The target was a bacterial transcriptional regulator of the HxlR family. Its binding site spanned helices, strands and a loop, combining nonpolar side chains with polar and positively charged ones.

Target sequence: MAMKKERKGDAYSARCPARLVLDQIGDKWTVLILGVLVKQPTRFNELKRRLQGVSQKMLGQTLKKLERNGLVTRQVFATVPVTVEYAITPLGRTLAGTVDALRQWAEQHIDEVTRAQERFDARP

Starting minibinder, 75 residues: SSEKLKKVIEKIYERIDELFSEKDPYLAKYKEMLKNAKTVEEAKKALRMLRAIAITFGEEYEEVFDKFLEEVEAL

Predicted complex (target, then binder):
């Protein structure tokens, strides 16, 4: 019996560890955070400003998950004022293109999606 | 006096331990800096570092650490 190993490669299995990564990818704040960080290291407060509508708690939780998954790093600088800065890792860069494609799809097709929503909502 | 500062630091240090049970290398570093502070200004510097880290965990920590800074400033 090969204990491989098989669970890693089957996202349709309920117990597949890769689902944790899929959960991360499916989070809109992950998509937006990686889109910013792939361009340059960015301070926590700037991320909060750029990600309009994100709460401080949600941003911090998402960044903590990204850090735990090895997708970003965090550095604290003794500047005036003190800064907390995040940077994408090499692993994070391998994901950034994939999630950027998701963002591009959403932006490119939002008008069509909106029209579909309106047709659905106009139904009796 | 130095004894008053030391007592305030110990009180704050214990409060920070209660708030954050997880291991975080920056928290550990700046908690040690706070513990070793010999002046109000050194204690304030450590608390500003801790505050910057803590607010990434939630906005509620901003007020908590502002109060810690006030306690040290009052010395």
């Amino acid at each position: 019996m090969a204990m491989k190993k098989e669970r890693k490669g089957d996202a349709y299995s309920a117990r597949c560890p890769a689902r944790l990564v899929l959960d991360q990818i499916g989070d809109k704040w992950t998509v937006l955070i990686l889109g910013v960080l792939v361009k340059q290291p960015t301070r926590f407060n700037e991320l909060k400003r750029r990600l309009q509508g994100v709460s401080q708690k949600m941003l911090g939780q998402t960044l903590k998950k990204l850090e735990r998954n090895g997708l970003v790093t965090r550095q604290v600088f003794a500047t005036v004022p003190v800064t907390v800065e995040y940077a994408i890792t090499p692993l994070g860069r391998t994901l950034a293109g994939t999630v950027d494609a998701l963002r591009q799809w959403a932006e490119q097709h939002i008008d069509e999606v909106t029209r579909a929503q309106e047709r659905f909502d106009a139904r009796p | 006096s130095s004894e008053k500062l030391k007592k305030v630091i110990e009180k704050i240090y214990e409060r920070i331990d209660e708030l954050f049970s997880e291991k975080d290398p920056y928290l550990a570093k700046y908690k040690e800096m706070l513990k070793n502070a010999k002046t109000v200004e050194e204690a304030k510097k450590a608390l500003r570092m801790l505050r910057a880290i803590a607010i990434t965990f939630g906005e509620e920590y901003e007020e908590v650490f502002d109060k810690f800074l006030e306690e040290v400033e009052a010395l």

All structures and outcomes described here were computed, and none was measured in an experiment.

At the start, binder helix 3 laid Met49, Ala52, Ile53 and Thr56 against a nonpolar patch formed by the target's Phe44, Val76, Ala78, Val82 and Val84. Binder loop residues Glu22 and Asp24 formed salt bridges with target Lys64 and Arg74, respectively. Each mutant was made from, and compared with, the best design so far, called the baseline.

## Mutant 1

S21K/I55Q was predicted to bind more tightly. In helix 3, Gln55 kept isoleucine's backbone hydrogen bond to target Gln56, while adding packing against target Phe44 and a hydrogen bond to Asn45. Loop position 21 made no lasting contact either way, so glutamine seemed the likelier contributor. Both mutations entered the baseline.

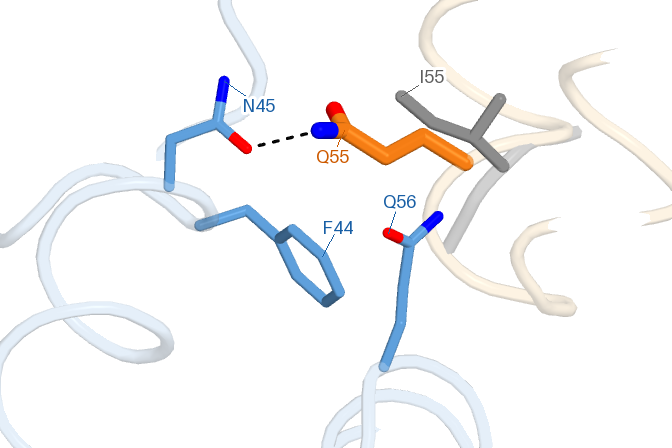
I55Q near Phe44, Asn45 and Gln56, with the old side chain gray, the new one orange and target residues blue. Throughout, dashed lines are the polar contacts of just the one model drawn; the description keeps to bonds found in a majority of the models.

## Mutant 2

D24N/Q55F was predicted to weaken binding greatly. Asparagine removed the charge that had paired with target Arg74, and phenylalanine lacked the amide that had bonded to target Asn45. The binder could not be placed reliably, so its new contacts were unknown.

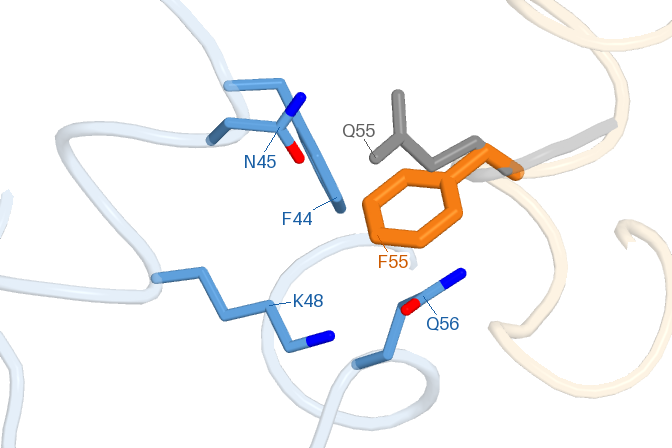
Q55F overlaid on the earlier pose, near target Phe44, Asn45, Lys48 and Gln56.

## Mutant 3

R48M/M49Y was predicted to be beneficial. In helix 3, Tyr49 retained methionine's contacts with target Ala78 and Val82 and also reached Val76, as did binder Tyr30. Position 48 only grazed target Val82 before and after, so broader coverage of the nonpolar patch probably explained the gain. Both mutations were kept.

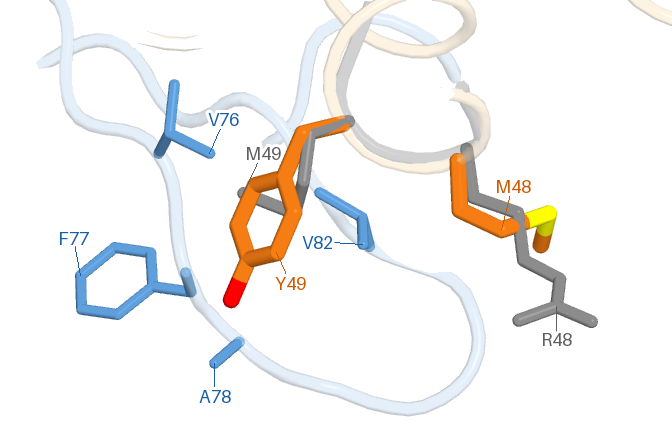
R48M/M49Y beside target Val76, Phe77, Ala78 and Val82.

## Mutant 4

Q55R/T56E was expected to be a weaker binder. Glu56 gained a salt bridge to target Arg74 and a hydrogen bond to Tyr86, but Arg55 lost the bond to target Asn45, and binder Tyr26 stopped resting against Arg74. The new polar contacts may not have repaid the cost of drawing a carboxylate out of water.

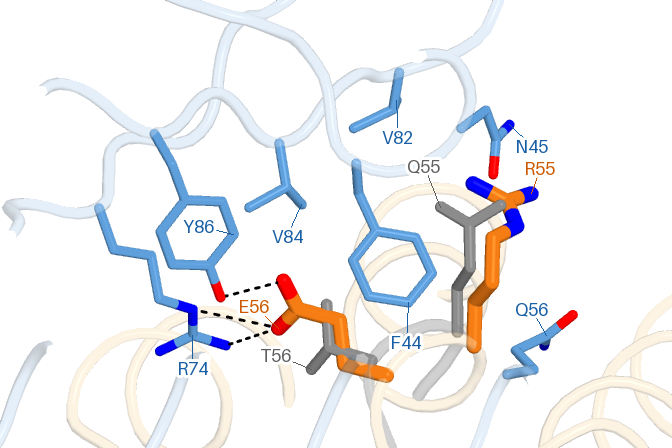
Q55R/T56E near target Phe44, Asn45, Gln56, Arg74 and Tyr86.

## Mutant 5

Y26D/F57Y was predicted to strengthen binding. In helix 2, Asp26 preserved contact with target Arg74 and Val76 and added a salt bridge to the arginine. In helix 3, Phe57 had merely brushed target Lys57, whereas Tyr57 lay against target Lys64 and hydrogen-bonded to it. Binder Ile53 also settled against target Val76. Both mutations offered oxygen atoms to basic side chains, so either could have helped, and both joined the baseline.

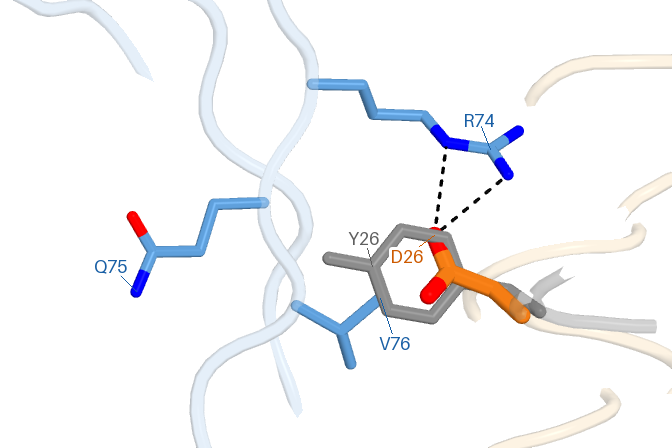
Y26D beside target Arg74, Gln75 and Val76.

## Mutant 6

D24Q/I53W was predicted to be strongly deleterious. No trustworthy pose emerged to show why. Glutamine could not reproduce Asp24's salt bridge to target Arg74, and tryptophan may have fitted poorly where Ile53 had met target Val76.

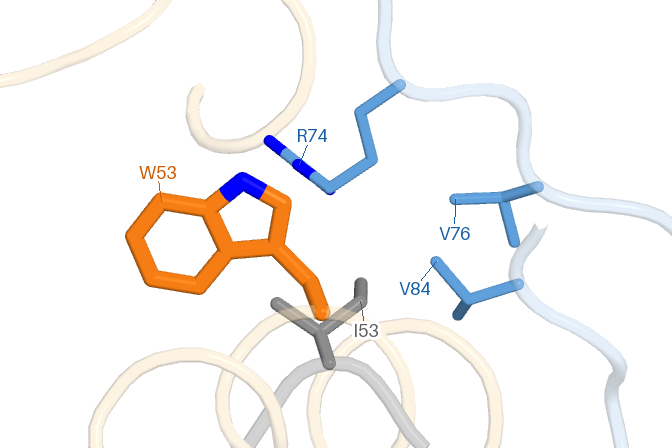
I53W with target Arg74, Val76 and Val84.

## Mutant 7

Q55A/G58D was predicted to be neutral, and the baseline stood. Ala55 kept the backbone bond to target Gln56 but lost Phe44 and Asn45, while loop residue Asp58 made firmer contact with target Lys57 than glycine had. Either the changes offset each other or the glutamine side chain was dispensable.

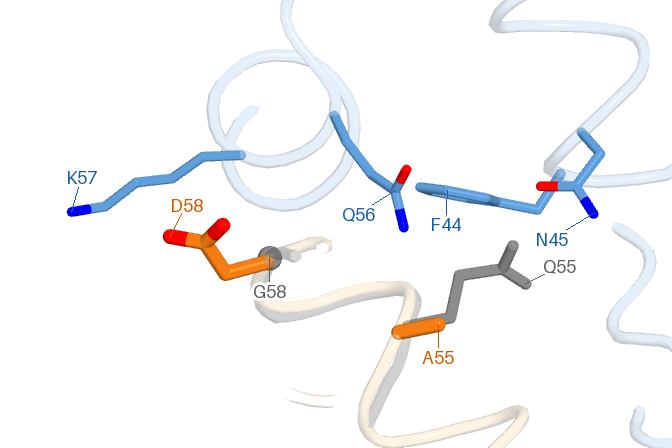
Q55A/G58D near target Phe44, Asn45, Gln56 and Lys57.

## Mutant 8

A52V/I53F was predicted to bind far more weakly. Val52 touched target Val84 as well as Val82, but Phe53 met Arg74 instead of Val76. Binder Asp26 and Thr56 lost target Val76 and Val84, respectively, suggesting that the added bulk disturbed a close fit.

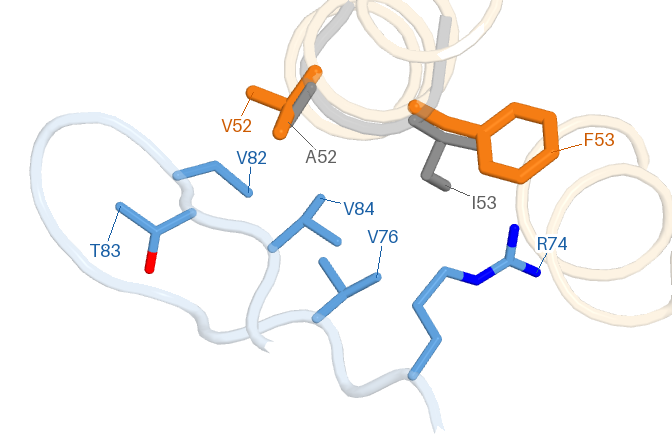
A52V/I53F beside target Arg74, Val76, Val82 and Val84.

## Mutant 9

Y49F/I53Q was expected to be a much weaker binder. Phe49 preserved tyrosine's packing, which cast suspicion on Gln53, a polar residue that left target Val76 to hydrogen-bond with Arg74. The binder's acidic loop also changed partners: Asp24 switched from target Arg74 to Lys64, and Glu22 lost its salt bridge.

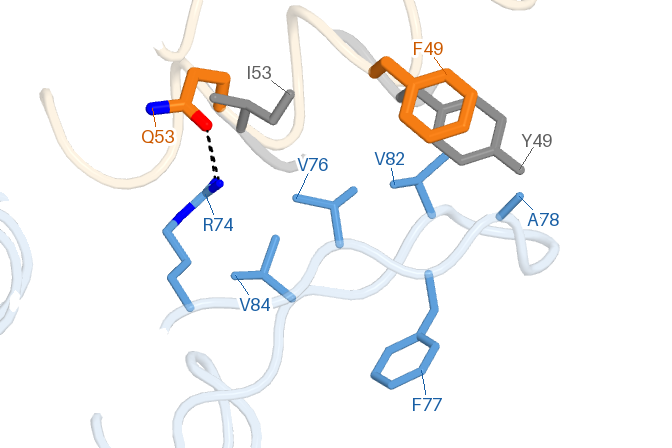
Y49F/I53Q near target Arg74, Val76, Ala78 and Val82.

## Mutant 10

For E22L/Y57H, the prediction was far weaker binding. Leu22 gave up the salt bridge to target Lys64, and His57 lost the hydrogen bond and packing to the same lysine. A new salt bridge between binder Glu60 and target Lys57 apparently could not compensate.

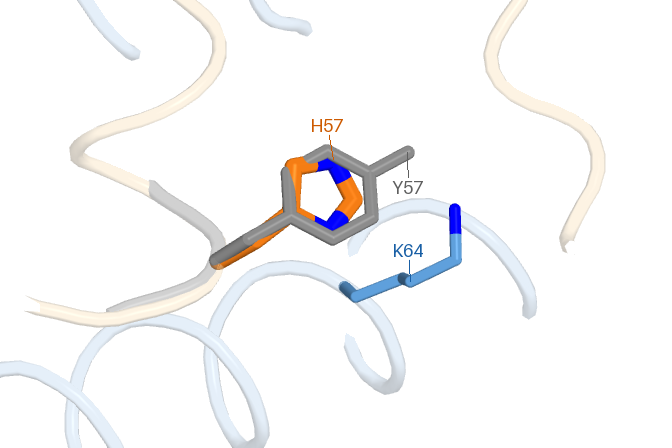
Y57H beside target Lys64.

## Mutant 11

I53V/T56D was predicted to weaken binding sharply. Valine, one carbon smaller than isoleucine, scarcely reached target Val76. Asp56 traded target Val84 for polar bonds with Lys64, Arg74 and Tyr86, while binder Glu22 lost its salt bridge. Added polar contacts again seemed a poor substitute for the original fit.

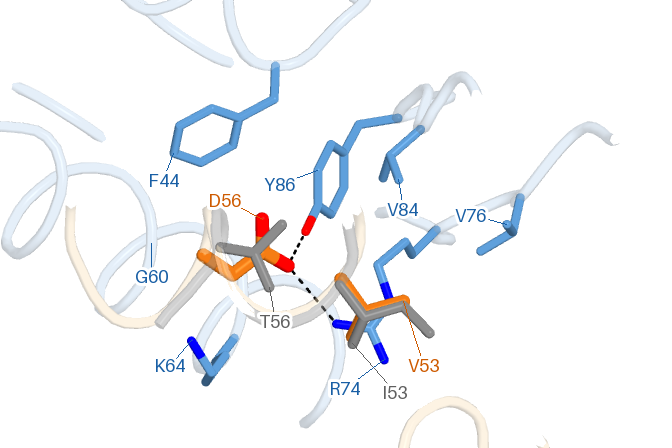
I53V/T56D among target Phe44, Lys64, Arg74, Val76, Val84 and Tyr86.

## Mutant 12

A52S/E59S was predicted to be highly deleterious. Ser52 still touched target Val82, but brought a hydroxyl to a nonpolar surface. In helix 4, the short Ser59 lost glutamate's salt bridge to target Lys48 and most of its contact with Gln56. Either change could have been responsible.

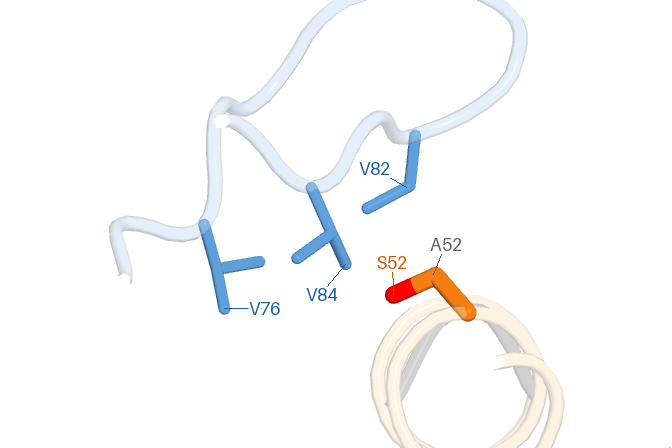
A52S near target Val76, Val82 and Val84.

## Mutant 13

D26L/I53E was predicted to bind much more weakly. Leu26 lost target Arg74 and Val76, while Glu53 left Val76 for salt bridges with Lys64 and Arg74. The pose shifted and binder Glu22 and Asp24 lost their own bridges, perhaps because the new acid competed for their partners.

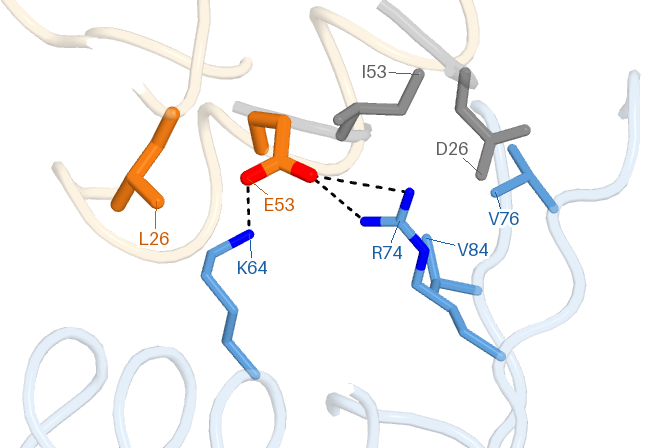
D26L/I53E with target Lys64, Arg74, Val76 and Val84.

## Mutant 14

T56H/Y57E was expected to be a far weaker binder. His56 held target Phe44 but not Val84, and Glu57 replaced tyrosine's packing and hydrogen bond at target Lys64 with a salt bridge. Binder Gln55 also lost its bond to target Asn45. Charge pairing apparently did not make up for these losses.

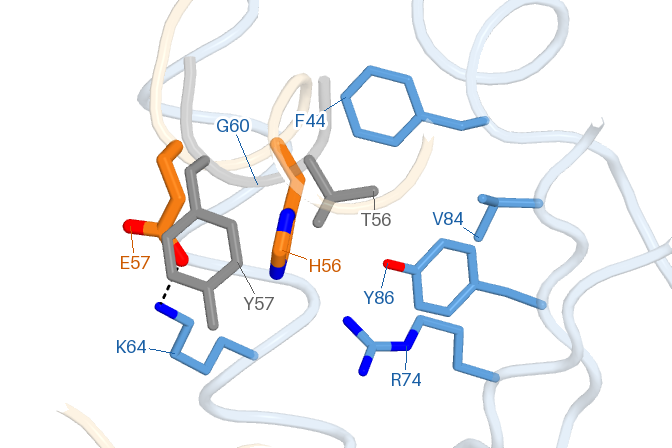
T56H/Y57E near target Phe44, Lys64 and Val84.

## Mutant 15

D24Y/Y30I was predicted to weaken binding severely. Tyr24 leaned on target Arg74 and hydrogen-bonded to Glu67, but could not form aspartate's salt bridge. In helix 2, Ile30 lacked tyrosine's contact with target Val76, and binder Tyr57 lost its bond to target Lys64. The damage may have been spread across these sites.

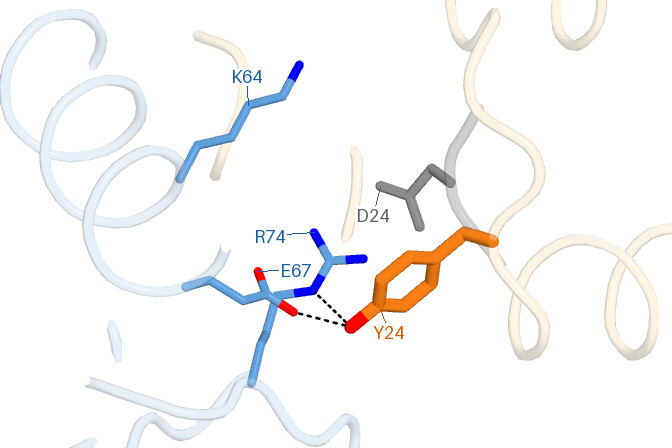
D24Y beside target Lys64, Glu67 and Arg74.

## Mutant 16

M48I/G58Y was predicted to be strongly deleterious. Ile48 and Tyr58 turned glancing contacts into packing on target Val82 and Lys57, respectively. However, binder Tyr57 and Glu62 lost their hydrogen bonds to target Lys64 and Gln56. Accommodating a large ring in the loop may have displaced these neighbors.

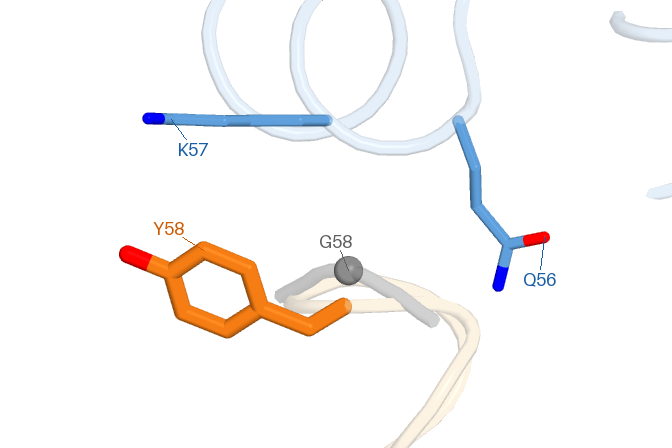
G58Y near target Gln56 and Lys57.

## Mutant 17

With Y30M/E59Y, much weaker binding was predicted. Met30 did not maintain tyrosine's contact with target Val76, and Tyr59 made a backbone hydrogen bond to target Gln56 but forfeited the salt bridge to Lys48. Binder Glu62 also lost its bond to Gln56. As in mutant 15, the missing ring at position 30 plausibly contributed.

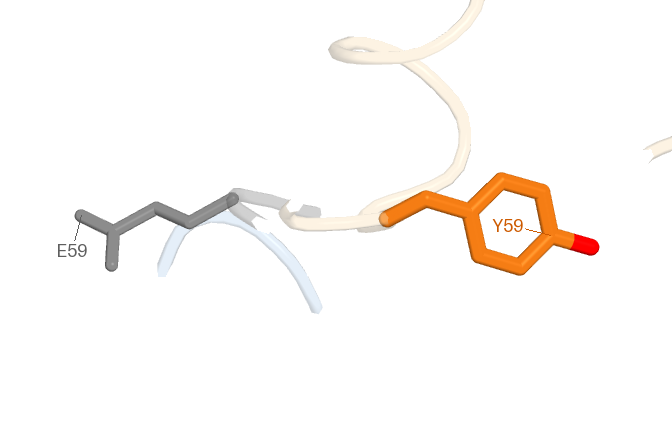
E59Y with the old binder overlaid on the new pose and no target residue near enough to draw.

## Mutant 18

Y49I/E59N was predicted to leave binding about unchanged and was not kept. Ile49 held target Ala78 and Val82 but lost Val76. Asn59 exchanged the bridge to target Lys48 for a hydrogen bond to Gln56, while binder Glu60 paired with target Lys57. These gains may have balanced the losses.

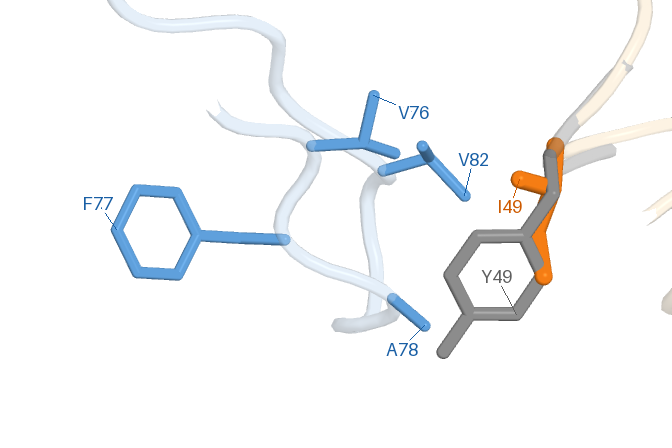
Y49I beside target Val76, Phe77, Ala78 and Val82.

## The best design and its lessons

Mutant 5 was the best overall. It carried S21K/Y26D/R48M/M49Y/I55Q/F57Y and was predicted to bind far more tightly than the start, with a confidently modelled interface.

Final sequence: SSEKLKKVIEKIYERIDELFKEKDPDLAKYKEMLKNAKTVEEAKKALMYLRAIAQTYGEEYEEVFDKFLEEVEAL

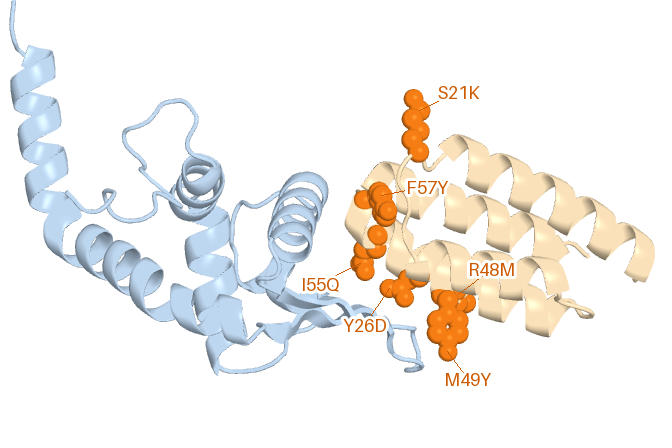
The final complex, with the target pale blue, the binder pale orange and side chains that differ from the start as orange spheres.

The predictions favored a close fit to the target's nonpolar patch, using a small Ala52, an aliphatic Ile53 and a compact, uncharged Thr56, flanked by tyrosines at binder positions 30 and 49. Around this core, they favored acids at binder positions 24 and 26 for target Arg74, and Glu22 with a hydrogen-bonding Tyr57 for target Lys64. Binder Gln55, Glu59 and Glu62 supplied polar partners for target Asn45, Lys48 and Gln56, although positions 49, 55 and 59 each tolerated some substitution.

Because mutations came in pairs, individual roles remained inferences. Still, every mutant that replaced binder Asp24, Tyr30, Ala52, Ile53 or Tyr57 was predicted to bind far more weakly. The predictions argued against resizing the core, making it more polar or stripping charge from the acidic loop, even when the change created a new salt bridge or hydrogen bond.